# Designing an antibody Fv against the Pan1 EH domain

The target is the EH domain of the actin cytoskeleton-regulatory complex protein Pan1 from Aspergillus clavatus.

Target sequence: DQAKFEQLFKSAVGDSQTIDGGKAKELLLRSRLPGSELSKIWILSDTTKSGQLFFPEFALAMYLCNLRITGRELPPSLPEKIKNEVSSM

Starting Fv, with each chain numbered sequentially: VH: EVQLVESGGGLVQPGGSLRLSCAASGFTYNLYLVHWVRQAPGKGLEWVASIFIALDITYYADSVKGRFTISADTSKNTAYLQMNSLRAEDTAVYYCARGSDDQDSAFVMAYWGQGTLVTVSS VL: DIQMTQSPSSLSASVGDRVTITCRASQSIGSWLAWYQQKPGKAPKLLIYSASSLQSGVPSRFSGSRSGTDFTLTISSLQPEDFATYYCQQNYNDDYTFGQGTKVEIK

The predicted pose of the binder on its target:
Amino acid sequence: DQAKFEQLFKSAVGDSQTIDGGKAKELLLRSRLPGSELSKIWILSDTTKSGQLFFPEFALAMYLCNLRITGRELPPSLPEKIKNEVSSM
Amino acid sequence: EVQLVESGGGLVQPGGSLRLSCAASGFTYNLYLVHWVRQAPGKGLEWVASIFIALDITYYADSVKGRFTISADTSKNTAYLQMNSLRAEDTAVYYCARGSDDQDSAFVMAYWGQGTLVTVSS
Amino acid sequence: DIQMTQSPSSLSASVGDRVTITCRASQSIGSWLAWYQQKPGKAPKLLIYSASSLQSGVPSRFSGSRSGTDFTLTISSLQPEDFATYYCQQNYNDDYTFGQGTKVEIK
């Protein structure tokens, strides 16, 4: 699944290191999740607070979408260890 | 220091239009959510509209759908509420509010402006 | 739309009293609930987010709790500056509805 996410990310951003909110919105809307859930997923995933997602953050966003698609709840915030691991990659 | 300043309120006749602005200052990071909340004289708080700026996702109360439009200009750190087809029941103080940059408080209204009065009267 | 029903609409209390205010959601909203305080002529102030988390700078006499769709704001020992109107607000879905408010008055 990481390889699928990496291929999707590269196709969306080309040579760029990040995906912006406009492009990410297009991809996230394919999940058919409500806008309120997409907003929460974005906030949780943007661990660098840059307004754009690097690949590790994008992979986290895809994982969080999958939680919701399968009926599992989002956390209100990420554990600090996870935030540090994602932002340092 | 974080500040939100509303402007654009005033007296308008029923059916008229107004555009409210919410200018943000004192931030080192872009706003994710901006909210408009109104309070009619002697009444409680009523959420009006919100925008999640990063994804350009907008939300409206049923009472204003089709008449009000929320937008943002990140280059100016300013959000707007375009109010069309105004009615007497839209008379209120309009506050803008924003969430925190922290994940766990990003969706609540951590910062508020002082409000701008809109009076809809003939 | 998710409806948020506060009770009571008003109450009278003395300084030092324990005050509780409740808010009921019309459907499950998890812990996506905030509490605000508003004094006359002033903008609201955030007290509690995520049902039970205390906002920075808010005195520890304020607390929030959740039981299912019932949410409670508690002031353990009411102070003179706590006489105000209190609102709950959900931020679970695509609307951000407020409760109708609870006015806390001096007895």

All structures and binding effects described here are predicted by computation, not measured.

## Step 1

Heavy-chain Q103→D / light-chain G30→S / light-chain Y96→F is expected to reduce affinity, so the starting design remains the running best. Heavy-chain Q103, in CDR-H3, hydrogen-bonds to the backbone of target I43, L44 and L78. Aspartate, shorter and lacking an amide donor, trades these bonds for a salt bridge with target K49. That exchange is the likely cost, since neither light-chain position makes steady contact.

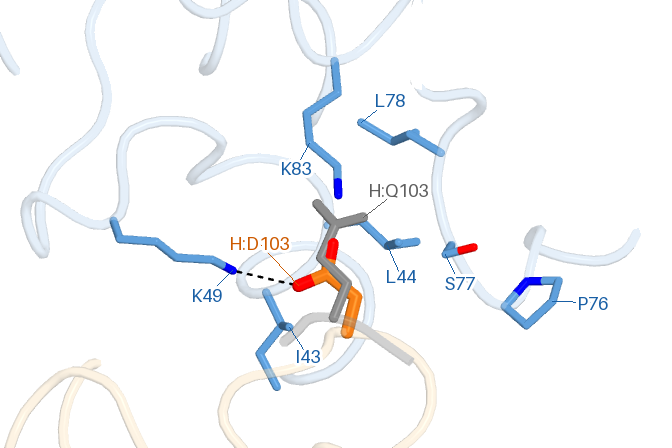
Heavy-chain Q103→D near target I43, L44, K49 and L78, with the old side chain gray, the new one orange and target residues blue. Dashes in these pictures mark polar contacts in a single prediction; only those that persist from model to model count as bonds in the text.

## Step 2

Heavy-chain Y29→F / L55→A / D104→E is inferior by the score and is discarded. In CDR-H1, Y29 hydrogen-bonds to target D46 and the G51 backbone and rests against K49; phenylalanine, without the hydroxyl, keeps none of this. In CDR-H2, L55 covers target G21, K25, L38 and W42, whereas alanine reaches only W42. These losses plausibly outweigh the new contact between heavy-chain E104 and target P76.

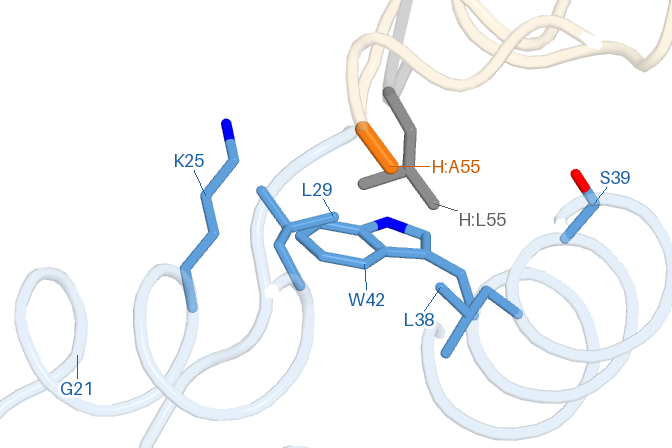
Heavy-chain L55→A beside target G21, K25, L38 and W42.

## Step 3

Heavy-chain Y29→L / heavy-chain L55→F / light-chain N91→Y is expected to reduce affinity greatly and is dropped. Leucine forfeits the contacts of heavy-chain Y29. The bulkier heavy-chain F55 meets target S39 instead of G21, while its neighbor D56 loses a backbone hydrogen bond to target K25. In CDR-L3, position 91 loses its backbone bond to target K40. The damage may be spread over all three loops.

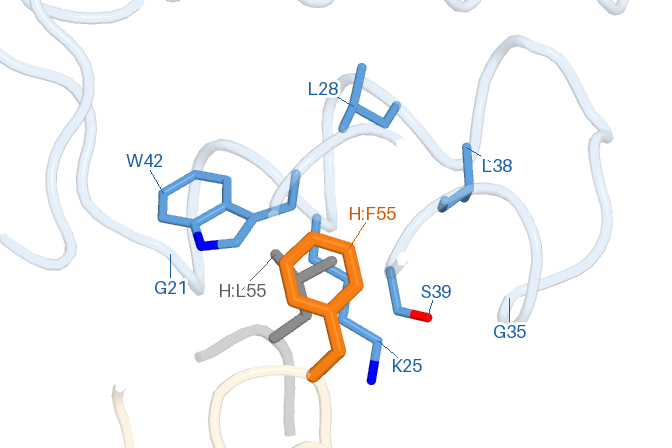
Heavy-chain L55→F among target K25, L38, S39 and W42.

## Step 4

By the score, heavy-chain Y29→F / heavy-chain D56→T / light-chain N91→D is far inferior to the running best, which stands. The variant cannot be placed reliably on the target, so its contacts are unknown. It lacks the heavy-chain Y29 hydroxyl and alters residues whose backbones bond to target K25 and K40, but the cause cannot be assigned.

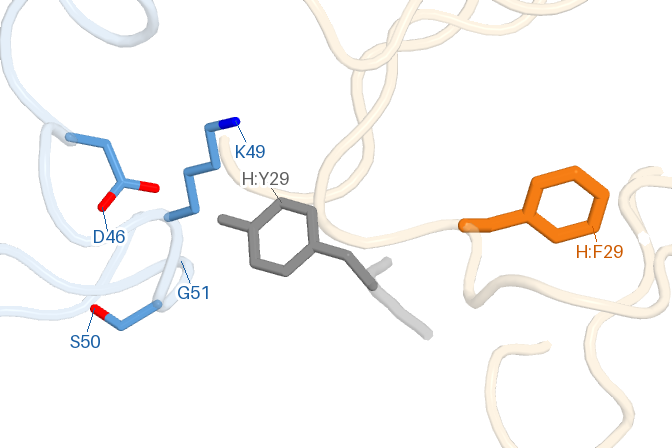
Heavy-chain Y29→F, laid onto the earlier design's pose, near target D46, K49 and G51.

## Step 5

Heavy-chain F52→L / D102→E / A106→S is expected to leave affinity about the same and is not adopted. At CDR-H2 position 52, leucine meets target S39, W42 and I43 as phenylalanine does, suggesting that a nonpolar side chain can serve without a ring. In CDR-H3, serine keeps the alanine's contact with target I43, and position 102 has no steady partner either way.

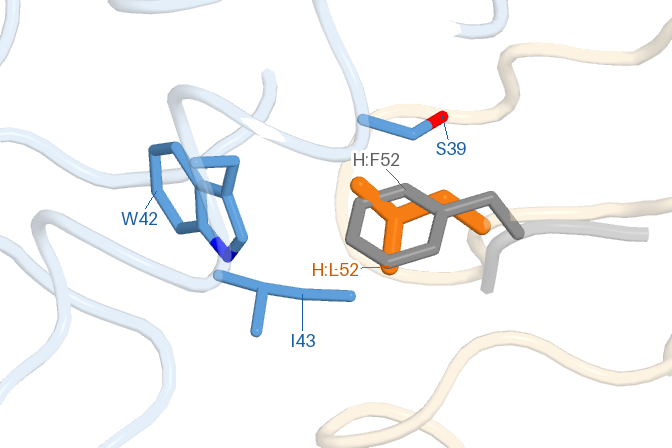
Heavy-chain F52→L facing target S39, W42 and I43.

## Step 6

With heavy-chain Y29→N / A54→Y / F107→A, the design is inferior by the score and is set aside. Tyrosine at CDR-H2 position 54 extends from target W42 to G21 and G51, bonding to the G51 backbone. However, heavy-chain N29 has no lasting contact, and removing the ring of F107 in CDR-H3 gives up target S39 and I43, leaving only K40. The losses appear to exceed the gain.

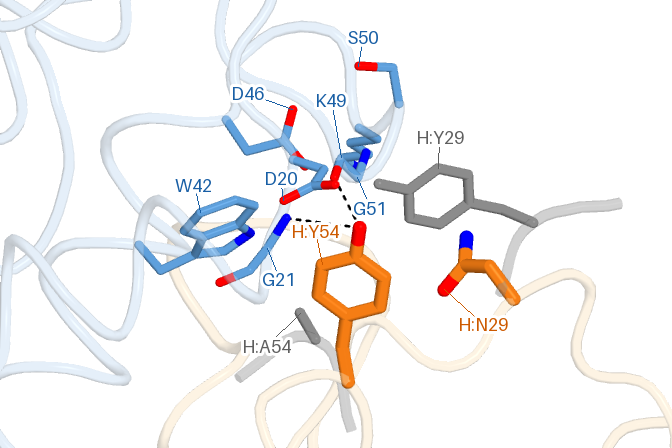
Heavy-chain A54→Y / Y29→N with target G21, W42, D46, K49 and G51.

## Step 7

Heavy-chain Y29→L / heavy-chain I57→L / light-chain D95→I is expected to reduce affinity sharply and is rejected. In the running best, heavy-chain I57 lies against target G35, and light-chain D95 has no steady partner on the target. Losing the heavy-chain Y29 hydrogen bonds may matter, but no dependable model of the complex emerges to confirm it.

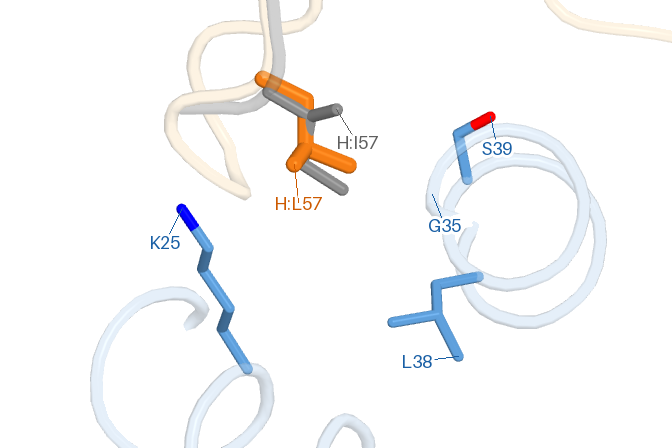
Heavy-chain I57→L near target K25, G35, L38 and S39.

## Step 8

Heavy-chain Y29→L / D56→G / I57→L is far inferior by the score, leaving the starting design in place. The binding geometry is again uncertain. Glycine could loosen CDR-H2 where its backbone bonds to target K25. Every variant that replaces heavy-chain Y29 has fared worse, which suggests that the tyrosine matters, although it is never changed alone.

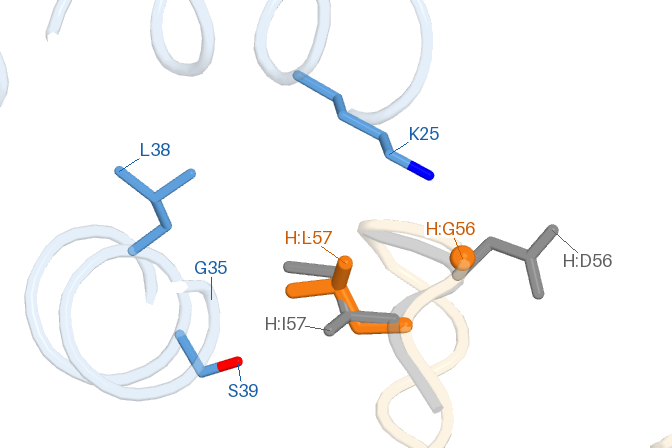
Heavy-chain I57→L / D56→G beside target K25, G35, L38 and S39.

## Step 9

The combination heavy-chain D101→N / heavy-chain A106→I / light-chain D94→Y is expected to reduce affinity greatly and is not kept. Light-chain D94 hydrogen-bonds to the side chain and backbone of target S36, an arrangement tyrosine is unlikely to reproduce. Isoleucine might also crowd the spot where heavy-chain A106 meets target I43. Without a trustworthy structure for the variant, both ideas remain conjecture.

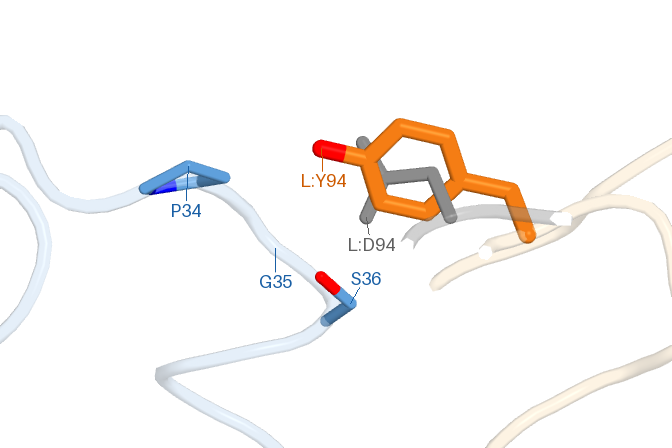
Light-chain D94→Y next to target P34, G35 and S36.

## Step 10

Heavy-chain A54→V / heavy-chain D104→E / light-chain G30→S is expected to enhance affinity, and all three mutations enter the running best. Valine keeps the alanine's contact with target W42 and also reaches G51. Heavy-chain position 104 shifts from target S77 to P76, forming a backbone-to-backbone hydrogen bond. Light-chain position 30 still makes no steady contact, and light-chain N91 loses its bond to target K40. The heavy-chain changes are the likelier contributors, but neither is isolated.

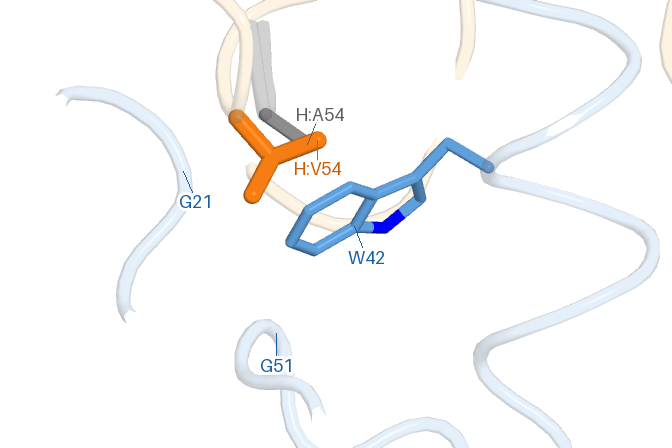
Heavy-chain A54→V with target G21, W42 and G51.

## Step 11

Against the new running best, heavy-chain V54→E / Y59→E / F107→N is far inferior by the score and is discarded. Heavy-chain E54 contacts target G21, W42 and G51, probably paying to bury a charge. Heavy-chain E59 lacks the tyrosine's hydrogen bonds to target G35, S36 and S39. Heavy-chain N107, like alanine before it, retains only target K40, again suggesting that the ring's cover over target I43 is valuable.

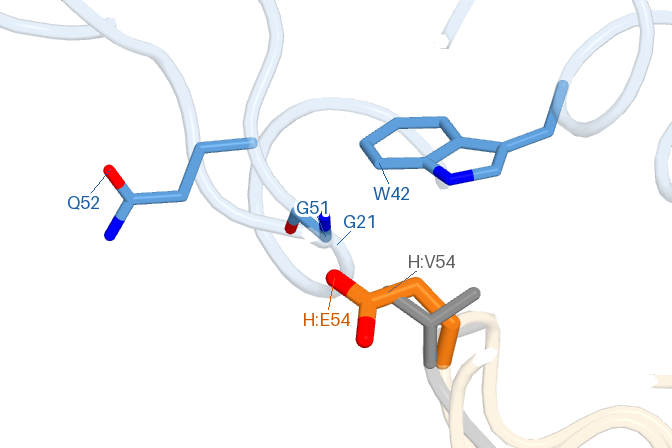
Heavy-chain V54→E near target G21, W42, G51 and Q52.

## Step 12

Heavy-chain V54→L / heavy-chain D101→K / light-chain Y92→T is expected to reduce affinity substantially, so the running best holds. Leucine meets target W42 and G51, as valine does. The other mutations remove backbone hydrogen bonds, from heavy-chain position 101 to target K49 and from light-chain position 92 to target K40. The new lysine may also be repelled by target K49.

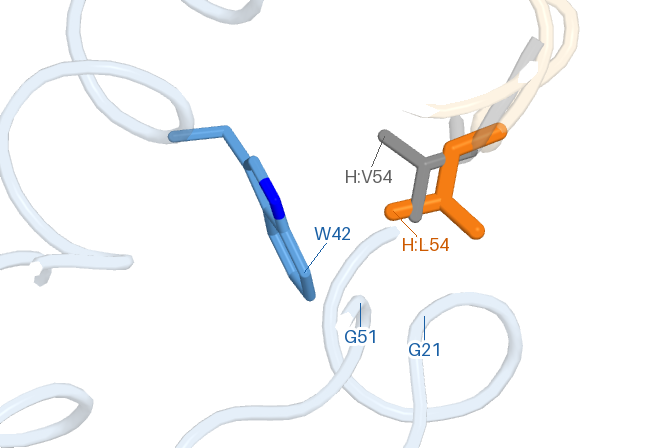
Heavy-chain V54→L beside target G21, W42 and G51.

## Step 13

Heavy-chain F52→K / I57→T / Y59→N proves far inferior by the score and is dropped. These CDR-H2 positions normally cover target G35, S36, S39, W42 and I43. A charge beside the nonpolar target W42 and I43 is a plausible liability, but the modelled complex is too uncertain for contacts to explain the result.

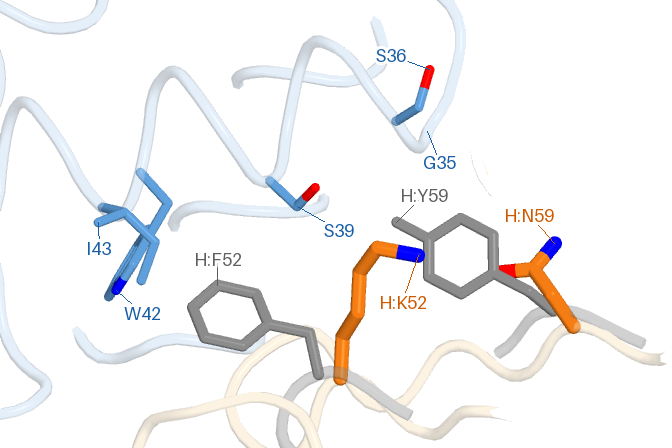
Heavy-chain F52→K / Y59→N with target G35, S36, S39, W42 and I43.

## Step 14

Heavy-chain N30→V / F52→L / Q103→L is expected to reduce affinity greatly and is not carried forward. Heavy-chain position 30 loses only a glancing contact with target G51, and heavy-chain L52 keeps the phenylalanine's partners, as in step 5. Heavy-chain L103 lies against target I43, L44 and L78, but its side chain cannot hydrogen-bond to their backbone. Heavy-chain E104 also loses its bond to target P76. Together with step 1, this points to the glutamine amide as important.

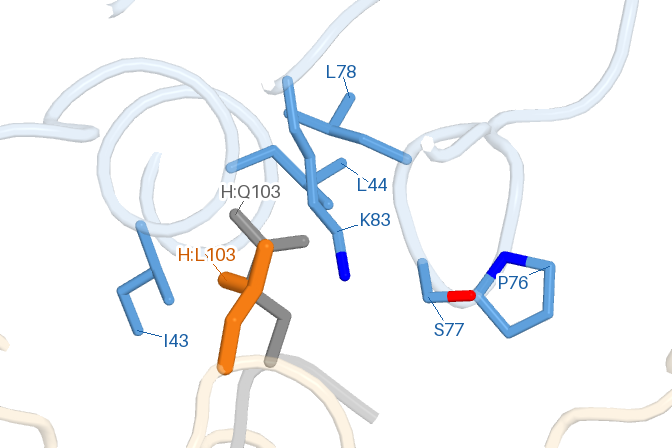
Heavy-chain Q103→L among target I43, L44, S77 and L78.

## Step 15

Heavy-chain L33→I / I57→L / Y59→A is superior by the score and becomes the running best. Heavy-chain L57 keeps target G35 and adds K25, while light-chain W32 gains target P76. Heavy-chain position 33 loses a marginal contact with target I43, and heavy-chain A59 gives up all the tyrosine's interactions. Hydrogen bonds from heavy-chain L55 to target K25 and from light-chain D94 to the target S36 side chain also disappear. The added packing may help, but the contacts do not fully explain the gain.

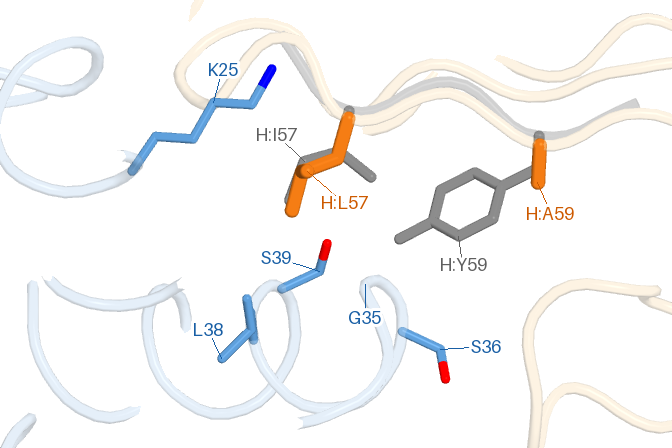
Heavy-chain I57→L / Y59→A near target K25, G35, S36 and S39.

## The resulting design

The overall best, from step 15, is expected to enhance affinity greatly over the start. It carries heavy-chain L33→I / A54→V / I57→L / Y59→A / D104→E and light-chain G30→S.

Final sequence: VH: EVQLVESGGGLVQPGGSLRLSCAASGFTYNLYIVHWVRQAPGKGLEWVASIFIVLDLTAYADSVKGRFTISADTSKNTAYLQMNSLRAEDTAVYYCARGSDDQESAFVMAYWGQGTLVTVSS VL: DIQMTQSPSSLSASVGDRVTITCRASQSISSWLAWYQQKPGKAPKLLIYSASSLQSGVPSRFSGSRSGTDFTLTISSLQPEDFATYYCQQNYNDDYTFGQGTKVEIK

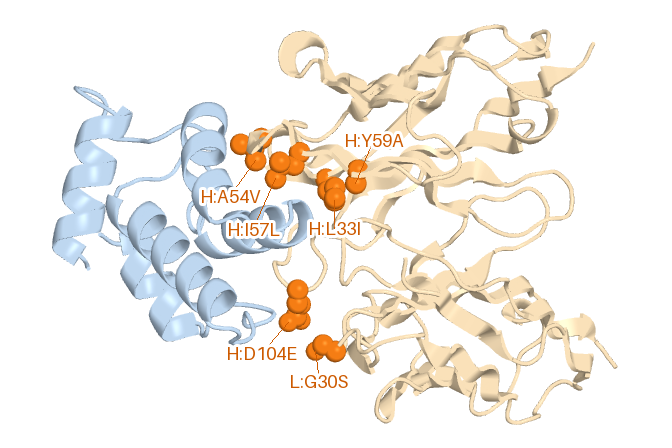
The final complex, with the target pale blue, the binder pale orange and side chains that differ from the start as orange spheres.

## What this target wants from a binder

The predictions favor nonpolar cover over the target helix bearing S39, K40, W42 and I43, extending toward K25. On the heavy chain, that means phenylalanine or leucine at 52, a compact valine at 54, leucines at 55 and 57, a small residue at 106 and phenylalanine at 107. Because mutations come in groups, each preference is an inference.

Around this patch, they favor hydrogen bonds involving backbone atoms. The heavy-chain Q103 amide engages the target backbone, while the backbones of heavy-chain D56, heavy-chain D101 and light-chain Y92 engage target K25, K49 and K40, respectively. Heavy-chain Y59 is dispensable in the final combination despite its hydrogen bonds. Heavy-chain Y29 seems worth keeping, although it is not among the final model's steady contacts.

The predictions disfavor designs that put charge at heavy-chain 52 or 54, lysine at heavy-chain 101 or tyrosine at light-chain 94, and those that shrink heavy-chain L55 or F107 or remove the heavy-chain Q103 amide.